The target is a DUF4844 domain-containing protein from Hymenobacter.

Target sequence: MNGLIHKLEAYKSRDNFPVKEWANRGLMPSDDDIRQGMNLAVSEFADFLIAQISDGTIEPVDLQDKVQEYFDERDNYDFDTEEREYIVDVQCELVQLVGVNCGDLLF

Starting minibinder sequence: SPRERRRPKSPEGEAAEREYLRWDAIYKPAKHRKYAMNKGGSPEEQEAALAEYLAVRRVHDFYHDRYNRIAREEYRAAQQ

This is the structural model for those sequences.
């Protein structure tokens, strides 16, 4: 549990969209203020997951539905399609840590 | 919230926002139906929900990206 929370916390304290990685996706990097917002979107999601798992009592199937509800209620108004897909790729790394099947989520 | 929108003020930007919101209101129910069909739908129901979801998502994403381009341009122009 504590090791898992530390892994999720790491996503809050790093650059998840480093300028040098955008070329691997065939993209020019988005502007700094946009990338700051993208990192904040990851941080908010990490906090949501930490909150769900902190008491250790949420069933895996319940966590899957709670994550889908998060995405149903959250939008990415400030991001274009390429930015949204990149955010999702990082969010998929996070959900895999907590045993959620990213392939069953709809964004 | 850091997710607060930088809303456009021009007539073009406001029209783009209206189209985005119109398709967002269509997109979210289609997404909910797809998720529900994944859990309990027949293969035919899953295929139909997927087809609807993908079609609506494509239109939603077009208007969403158009709205974002306009909103970003207006914001940056106002910063000058």
């Amino acid at each position: 549990m504590n090791g898992l929370i530390h892994k999720l916390e790491a996503y809050k304290s790093r650059d998840n969209f480093p300028v040098k990685e955008w070329a691997n996706r065939g993209l020019m990097p988005s502007d700094d203020d946009i990338r700051q917002g993208m990192n904040l979107a990851v941080s908010e999601f990490a906090d949501f997951l930490i909150a769900q798992i902190s008491d250790g009592t949420i069933e895996p199937v319940d966590l899957q539905d709670k994550v889908q509800e998060y995405f149903d209620e959250r939008d990415n108004y400030d991001f274009d399609t390429e930015e949204r897909e990149y955010i999702v790729d990082v969010q998929c790394e996070l959900v895999q840590l907590v045993g959620v099947n990213c392939g069953d989520l709809l964004f | 919230s850091p997710r607060e929108r930088r809303r456009p003020k021009s007539p073009e930007g406001e029209a783009a926002e209206r189209e985005y919101l119109r398709w967002d209101a269509i997109y979210k129910p289609a997404k909910h139906r797809k998720y529900a069909m994944n859990k309990g739908g027949s293969p035919e129901e899953q295929e139909a929900a997927l087809a609807e979801y993908l079609a609506v998502r494509r239109v939603h994403d077009f208007y969403h990206d158009r709205y974002n381009r306009i909103a970003r341009e207006e914001y940056r122009a106002a910063q000058q």

All structures and changes in binding described here are computed predictions, not measurements.

Trial 1 makes the substitution H60Y in the binder's third helix, and predicted binding is unchanged. Neither histidine nor tyrosine keeps a steady contact with the target, so the larger ring seems to add nothing. His60 stays.

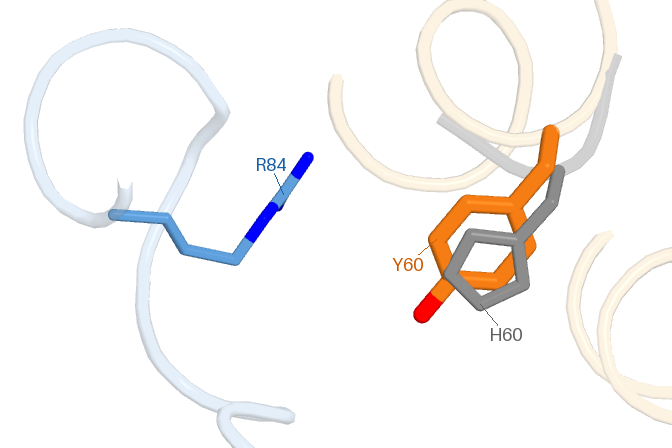
H60Y near target Arg84, with the old side chain in gray, the new one in orange and target residues in blue. The close-ups each come from a single predicted structure, whose polar contacts are dashed; only those that persist from model to model count as bonds in the text.

Trial 2 pairs Y27F with K39N in the second helix and scores level with the start. Binder Tyr27 hydrogen-bonds to the backbone of target Phe107, which phenylalanine only grazes, and Lys39's salt bridge to target Asp65 disappears. A new hydrogen bond from binder Asn38 to the backbone of target Asp104 may compensate. Neither substitution is kept.

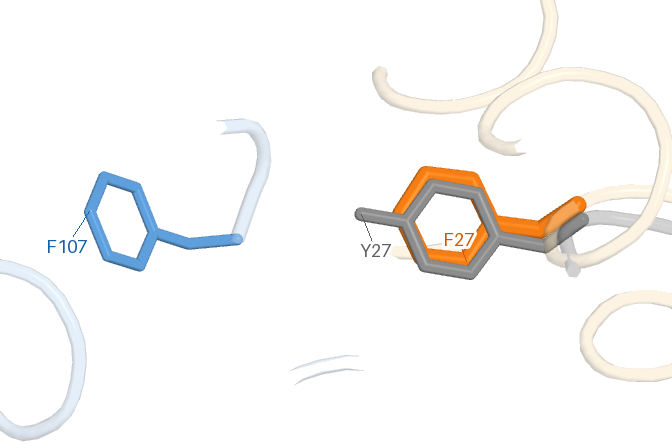
Y27F beside target Phe107.

Trial 3, D65H in the third helix, is predicted to weaken binding greatly. The binder's Asp65 rests against target Asp80 and Thr81, hydrogen-bonds to Thr81's backbone and side chain, and forms a salt bridge with Arg84. Histidine is bulkier and lacks the negative charge, which may explain why the variant cannot be placed reliably on the target.

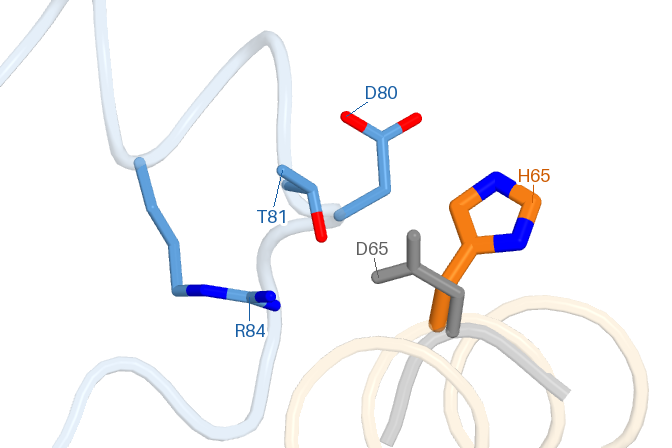
D65H, overlaid on the earlier pose, with target Asp80, Thr81 and Arg84.

Trial 4 combines S1K and Y27G, and scores far below the start, with no dependable binding pose. Binder Ser1 has no lasting contact to lose, while glycine removes the ring beside target Phe107 and tends to destabilize helices. Y27G is the likelier cause, though the two are not tested apart.

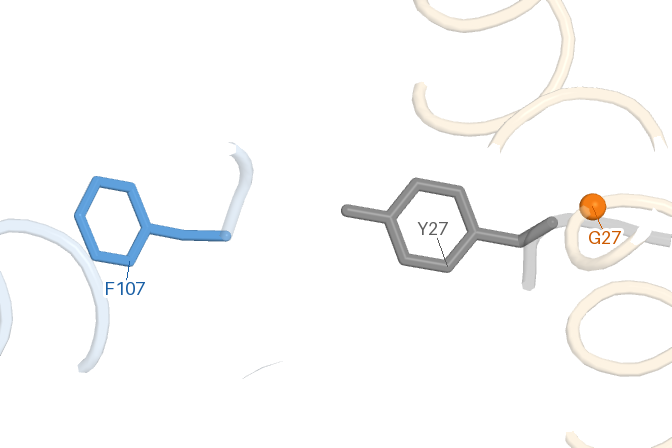
Y27G, overlaid on the earlier pose, with target Phe107.

In trial 5, P2L and N68Q together improve predicted binding. In the first helix, Pro2 only brushes target Leu40, whereas leucine lies against Asp33, Ile34 and Asp78. In the third, the longer Gln68 keeps the hydrogen bond to the backbone of target Tyr77, loses the one to Phe79, and leans on Asp80 instead of Asp78. Binder Arg3 also trades target Glu44 for Asp75 and Asp78. Either substitution could be responsible, and both carry forward in the best design so far.

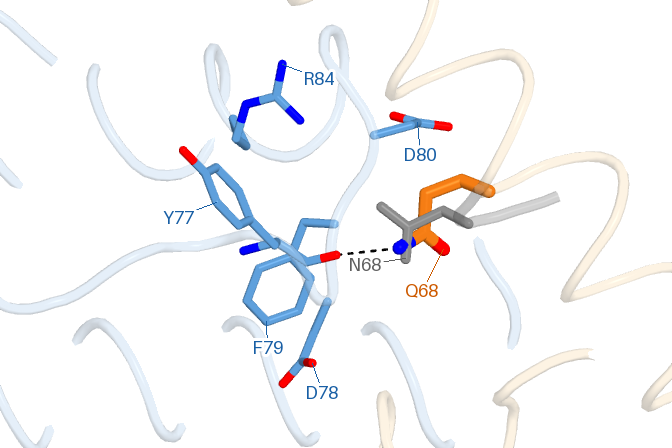
N68Q among target Tyr77, Asp78, Phe79, Asp80 and Arg84.

Trial 6 brings R6H to the first helix, and predicted binding falls sharply. Arg6 forms salt bridges with target Asp31 and Asp33 and rests on Ile34. With histidine the binder adopts another pose, where this residue meets target Gly103. A short, mostly neutral side chain probably cannot hold the acidic pair.

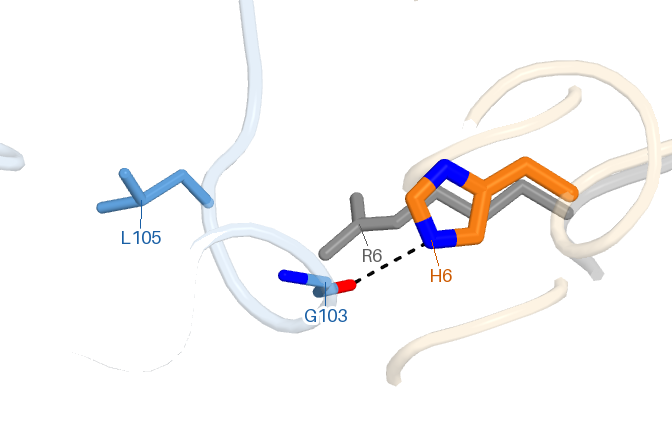
R6H with target Gly103 and Leu105, the old binder overlaid on the new pose.

Trial 7, Y53L in the third helix, scores below the best design so far. Leucine still touches target Leu106, as tyrosine does, but binder Tyr27 loses its hydrogen bond to target Phe107 and binder Lys31 its salt bridge to Asp72. The larger ring may help position those neighbors.

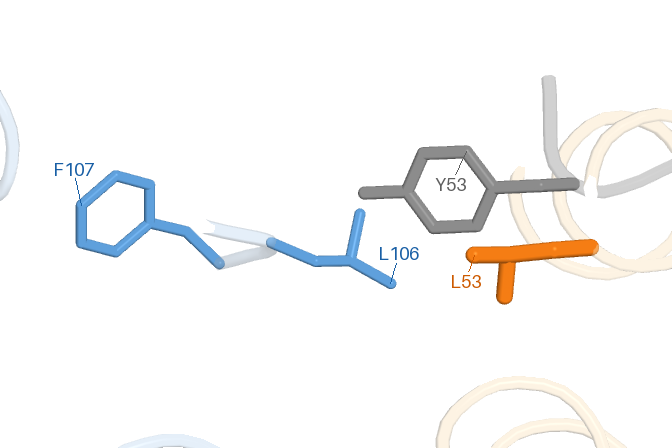
Y53L beside target Leu106 and Phe107.

With Q68F in trial 8, predicted binding is greatly reduced, and no trustworthy pose emerges. Both asparagine and glutamine at this position hydrogen-bond to the backbone of target Tyr77. Phenylalanine cannot, and its oily ring is probably a poor match for this acidic loop.

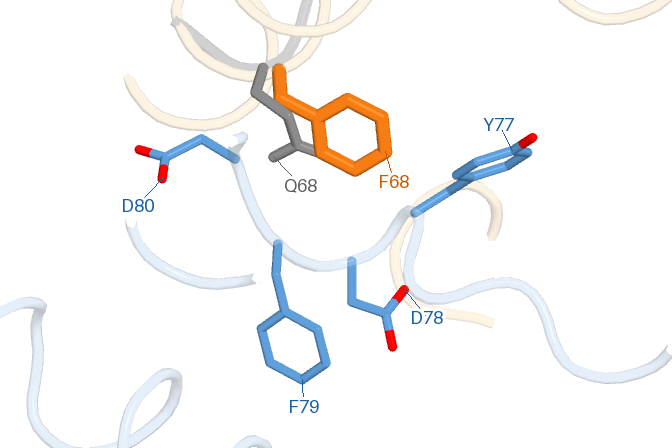
Q68F, overlaid on the earlier pose, with target Tyr77, Asp78, Phe79 and Asp80.

Trial 9 tries Y35Q in the second helix, which scores far below the best design so far. Tyr35 hydrogen-bonds to target Asp65 and lies against target Gln68. The variant docks differently, with glutamine bonding to the backbone of target Pro29. Tyrosine's reach and flat surface appear to help anchor the original arrangement.

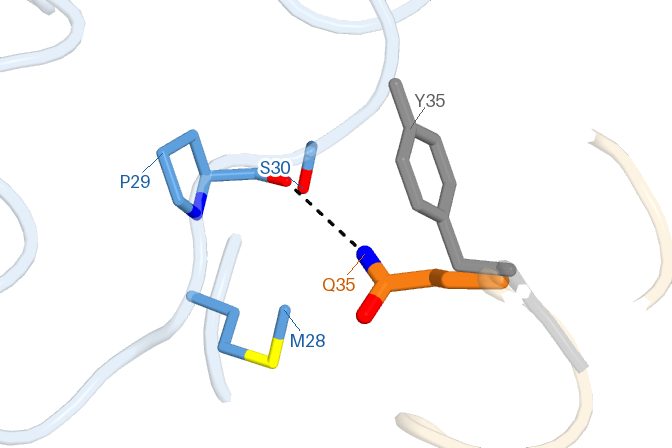
Y35Q with target Met28, Pro29 and Ser30, the old binder overlaid on the new pose.

Trial 10 joins Y20I and Y53D, and a large loss of binding is predicted. In the second helix, Ile20 preserves the contact with target Tyr77, but Asp53 lets go of target Leu106, and binder Lys31 loses both Leu106 and its salt bridge to Asp72. A charge facing leucine is a plausible cause, though Y20I may share the blame.

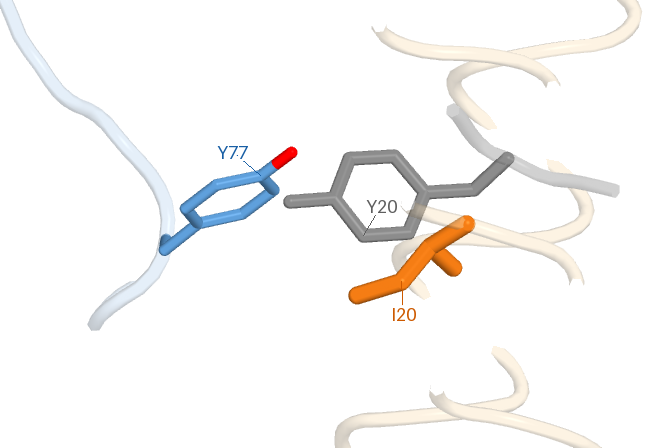
Y20I beside target Tyr77.

Trial 11, L2Y, makes little difference to predicted binding. Tyrosine keeps only Asp78 of leucine's three target partners, while binder Arg3 swaps a backbone hydrogen bond to Asp78 for a salt bridge. Gains and losses may cancel, and Leu2 stays.

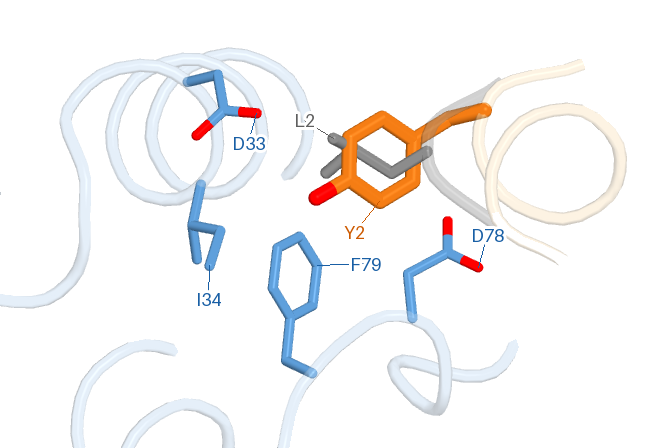
L2Y near target Asp33, Ile34, Asp78 and Phe79.

Trial 12 couples L2P with R6M and is predicted to weaken binding severely. Proline makes no stable contact, and uncharged methionine only skims target Asp33 and Ile34, without arginine's salt bridges. The result echoes R6H, but L2P also undoes part of the successful pair from trial 5, so the causes cannot be separated.

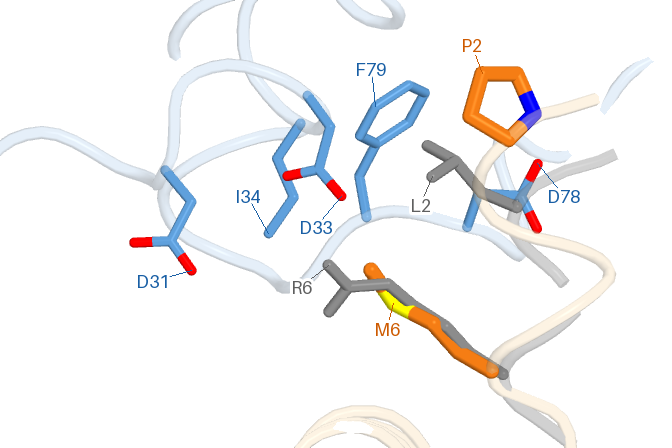
L2P and R6M with target Asp31, Asp33, Ile34, Asp78 and Phe79.

In trial 13, K31E in the second helix reduces predicted binding. Lysine forms a salt bridge with target Asp72 and rests on Leu106, while glutamate hardly reaches Asp72, probably repelled by its like charge. Binder Lys34 takes over the salt bridge, but binder Tyr27 and Tyr35 lose their hydrogen bonds to the target.

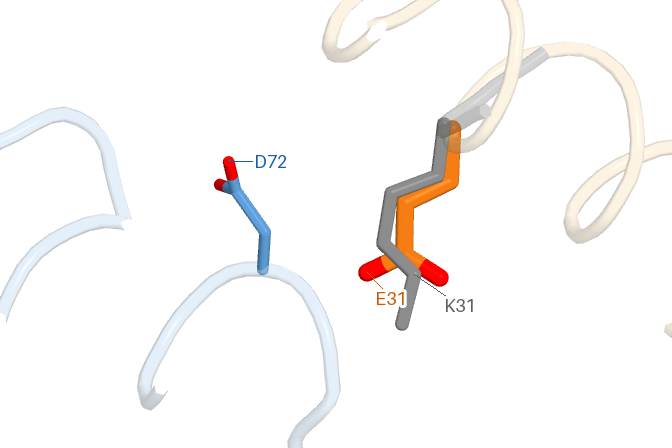
K31E with target Asp72, the old binder overlaid on the new pose.

Trial 14 changes the next residue with H32K, which is predicted to strengthen binding. Both side chains lie against target Asp72, so the direct contact does not explain the gain, although extra positive charge should suit this acidic surface. Binder Arg3 also gains a salt bridge to target Asp78, and Lys31 a hydrogen bond to the backbone of target Phe71. Lys32 is carried forward.

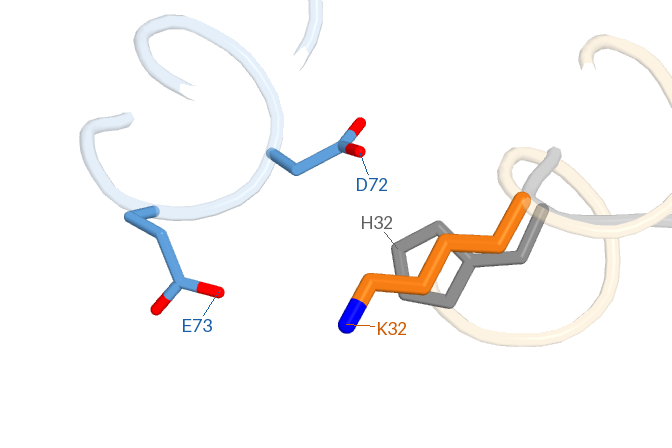
H32K beside target Asp72 and Glu73.

Trial 15, H64N in the third helix, scores above the best design so far. Histidine hydrogen-bonds to target Arg84 and the backbone of Tyr77. Asparagine still rests on Tyr77 but bonds to the backbone of Phe79 instead, suggesting that a small amide fits this loop better. The binder's first helix rearranges its contacts too, with Arg3 leaving target Asp75 for the Tyr77 backbone. Asn64 is kept.

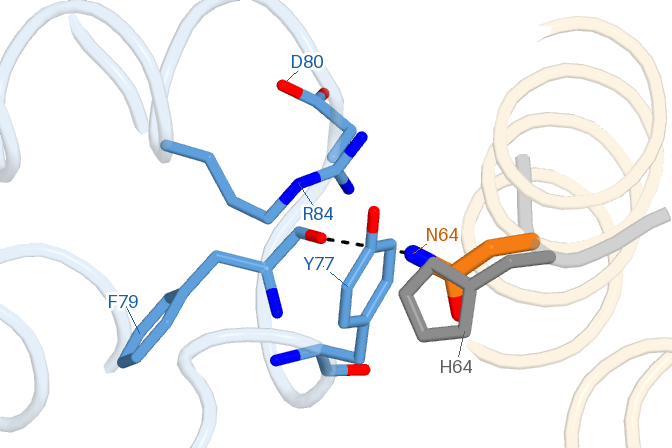
H64N among target Tyr77, Phe79, Asp80 and Arg84.

Trial 16 tests Y27F alone, and predicted binding holds steady. The ring stays against target Tyr77, the hydrogen bond to Phe107's backbone goes, and binder Lys28 gains contact with target Asp75. As in trial 2, the hydroxyl looks dispensable. Tyr27 remains.

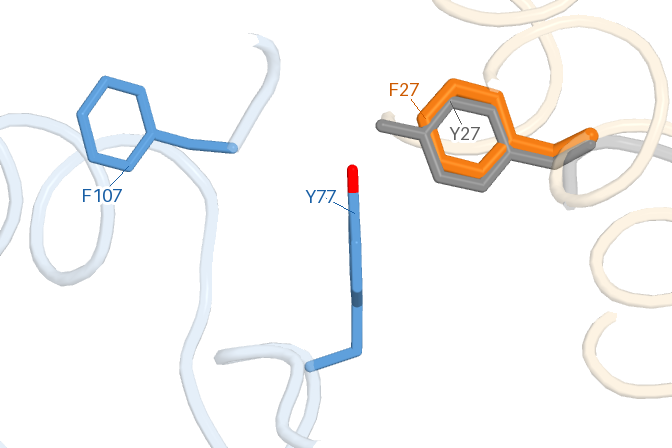
Y27F with target Tyr77 and Phe107.

Trial 17, L2F, scores about the same as the best design so far. Leucine by now touches only target Ile34, while phenylalanine also reaches Gly37, Asp78 and Phe79. The wider contact brings no predicted benefit, so Leu2 stays.

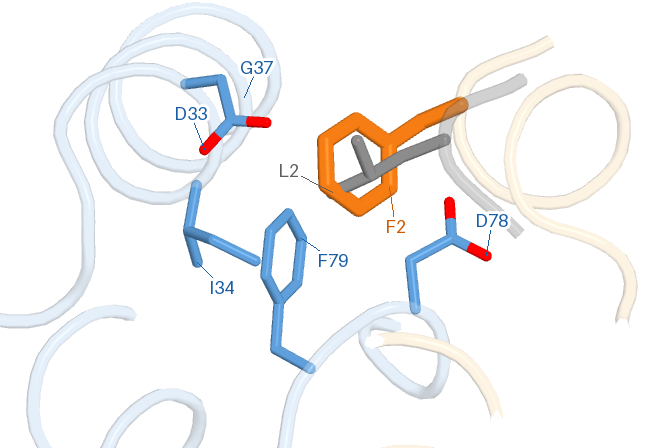
L2F near target Asp33, Ile34, Gly37, Asp78 and Phe79.

The best design overall comes from trial 15. It carries P2L, H32K, H64N and N68Q, has a confidently modelled interface, and is predicted to bind far better than the start.

Final sequence: SLRERRRPKSPEGEAAEREYLRWDAIYKPAKKRKYAMNKGGSPEEQEAALAEYLAVRRVHDFYNDRYQRIAREEYRAAQQ

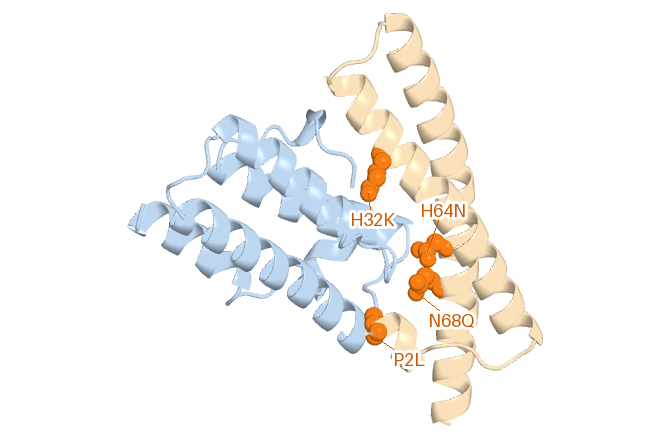
The final complex, with the target in pale blue, the binder in pale orange and side chains that differ from the start as orange spheres.

Against this acidic target, the predictions favor well-placed positive charges: arginine at binder position 6 for target Asp33, and lysines at 31 and 32 near Asp72. The target's loop from Tyr77 to Thr81 calls for polar partners, with amides at binder positions 64 and 68 bonding to its backbone and aspartate at 65 holding Thr81. Tyrosine is favored at binder position 35, facing target Asp65 and Gln68, and at 53, against Leu106. Position 27 accepts tyrosine or phenylalanine, and position 2 takes leucine or an aromatic ring about equally well.

The predictions argue against rings at binder positions 65 and 68, a negative charge at 31, and replacing Arg6, Tyr35 or Tyr53 with smaller residues. Glycine at 27 and aspartate at 53 are suspect too, though each appears only alongside another substitution.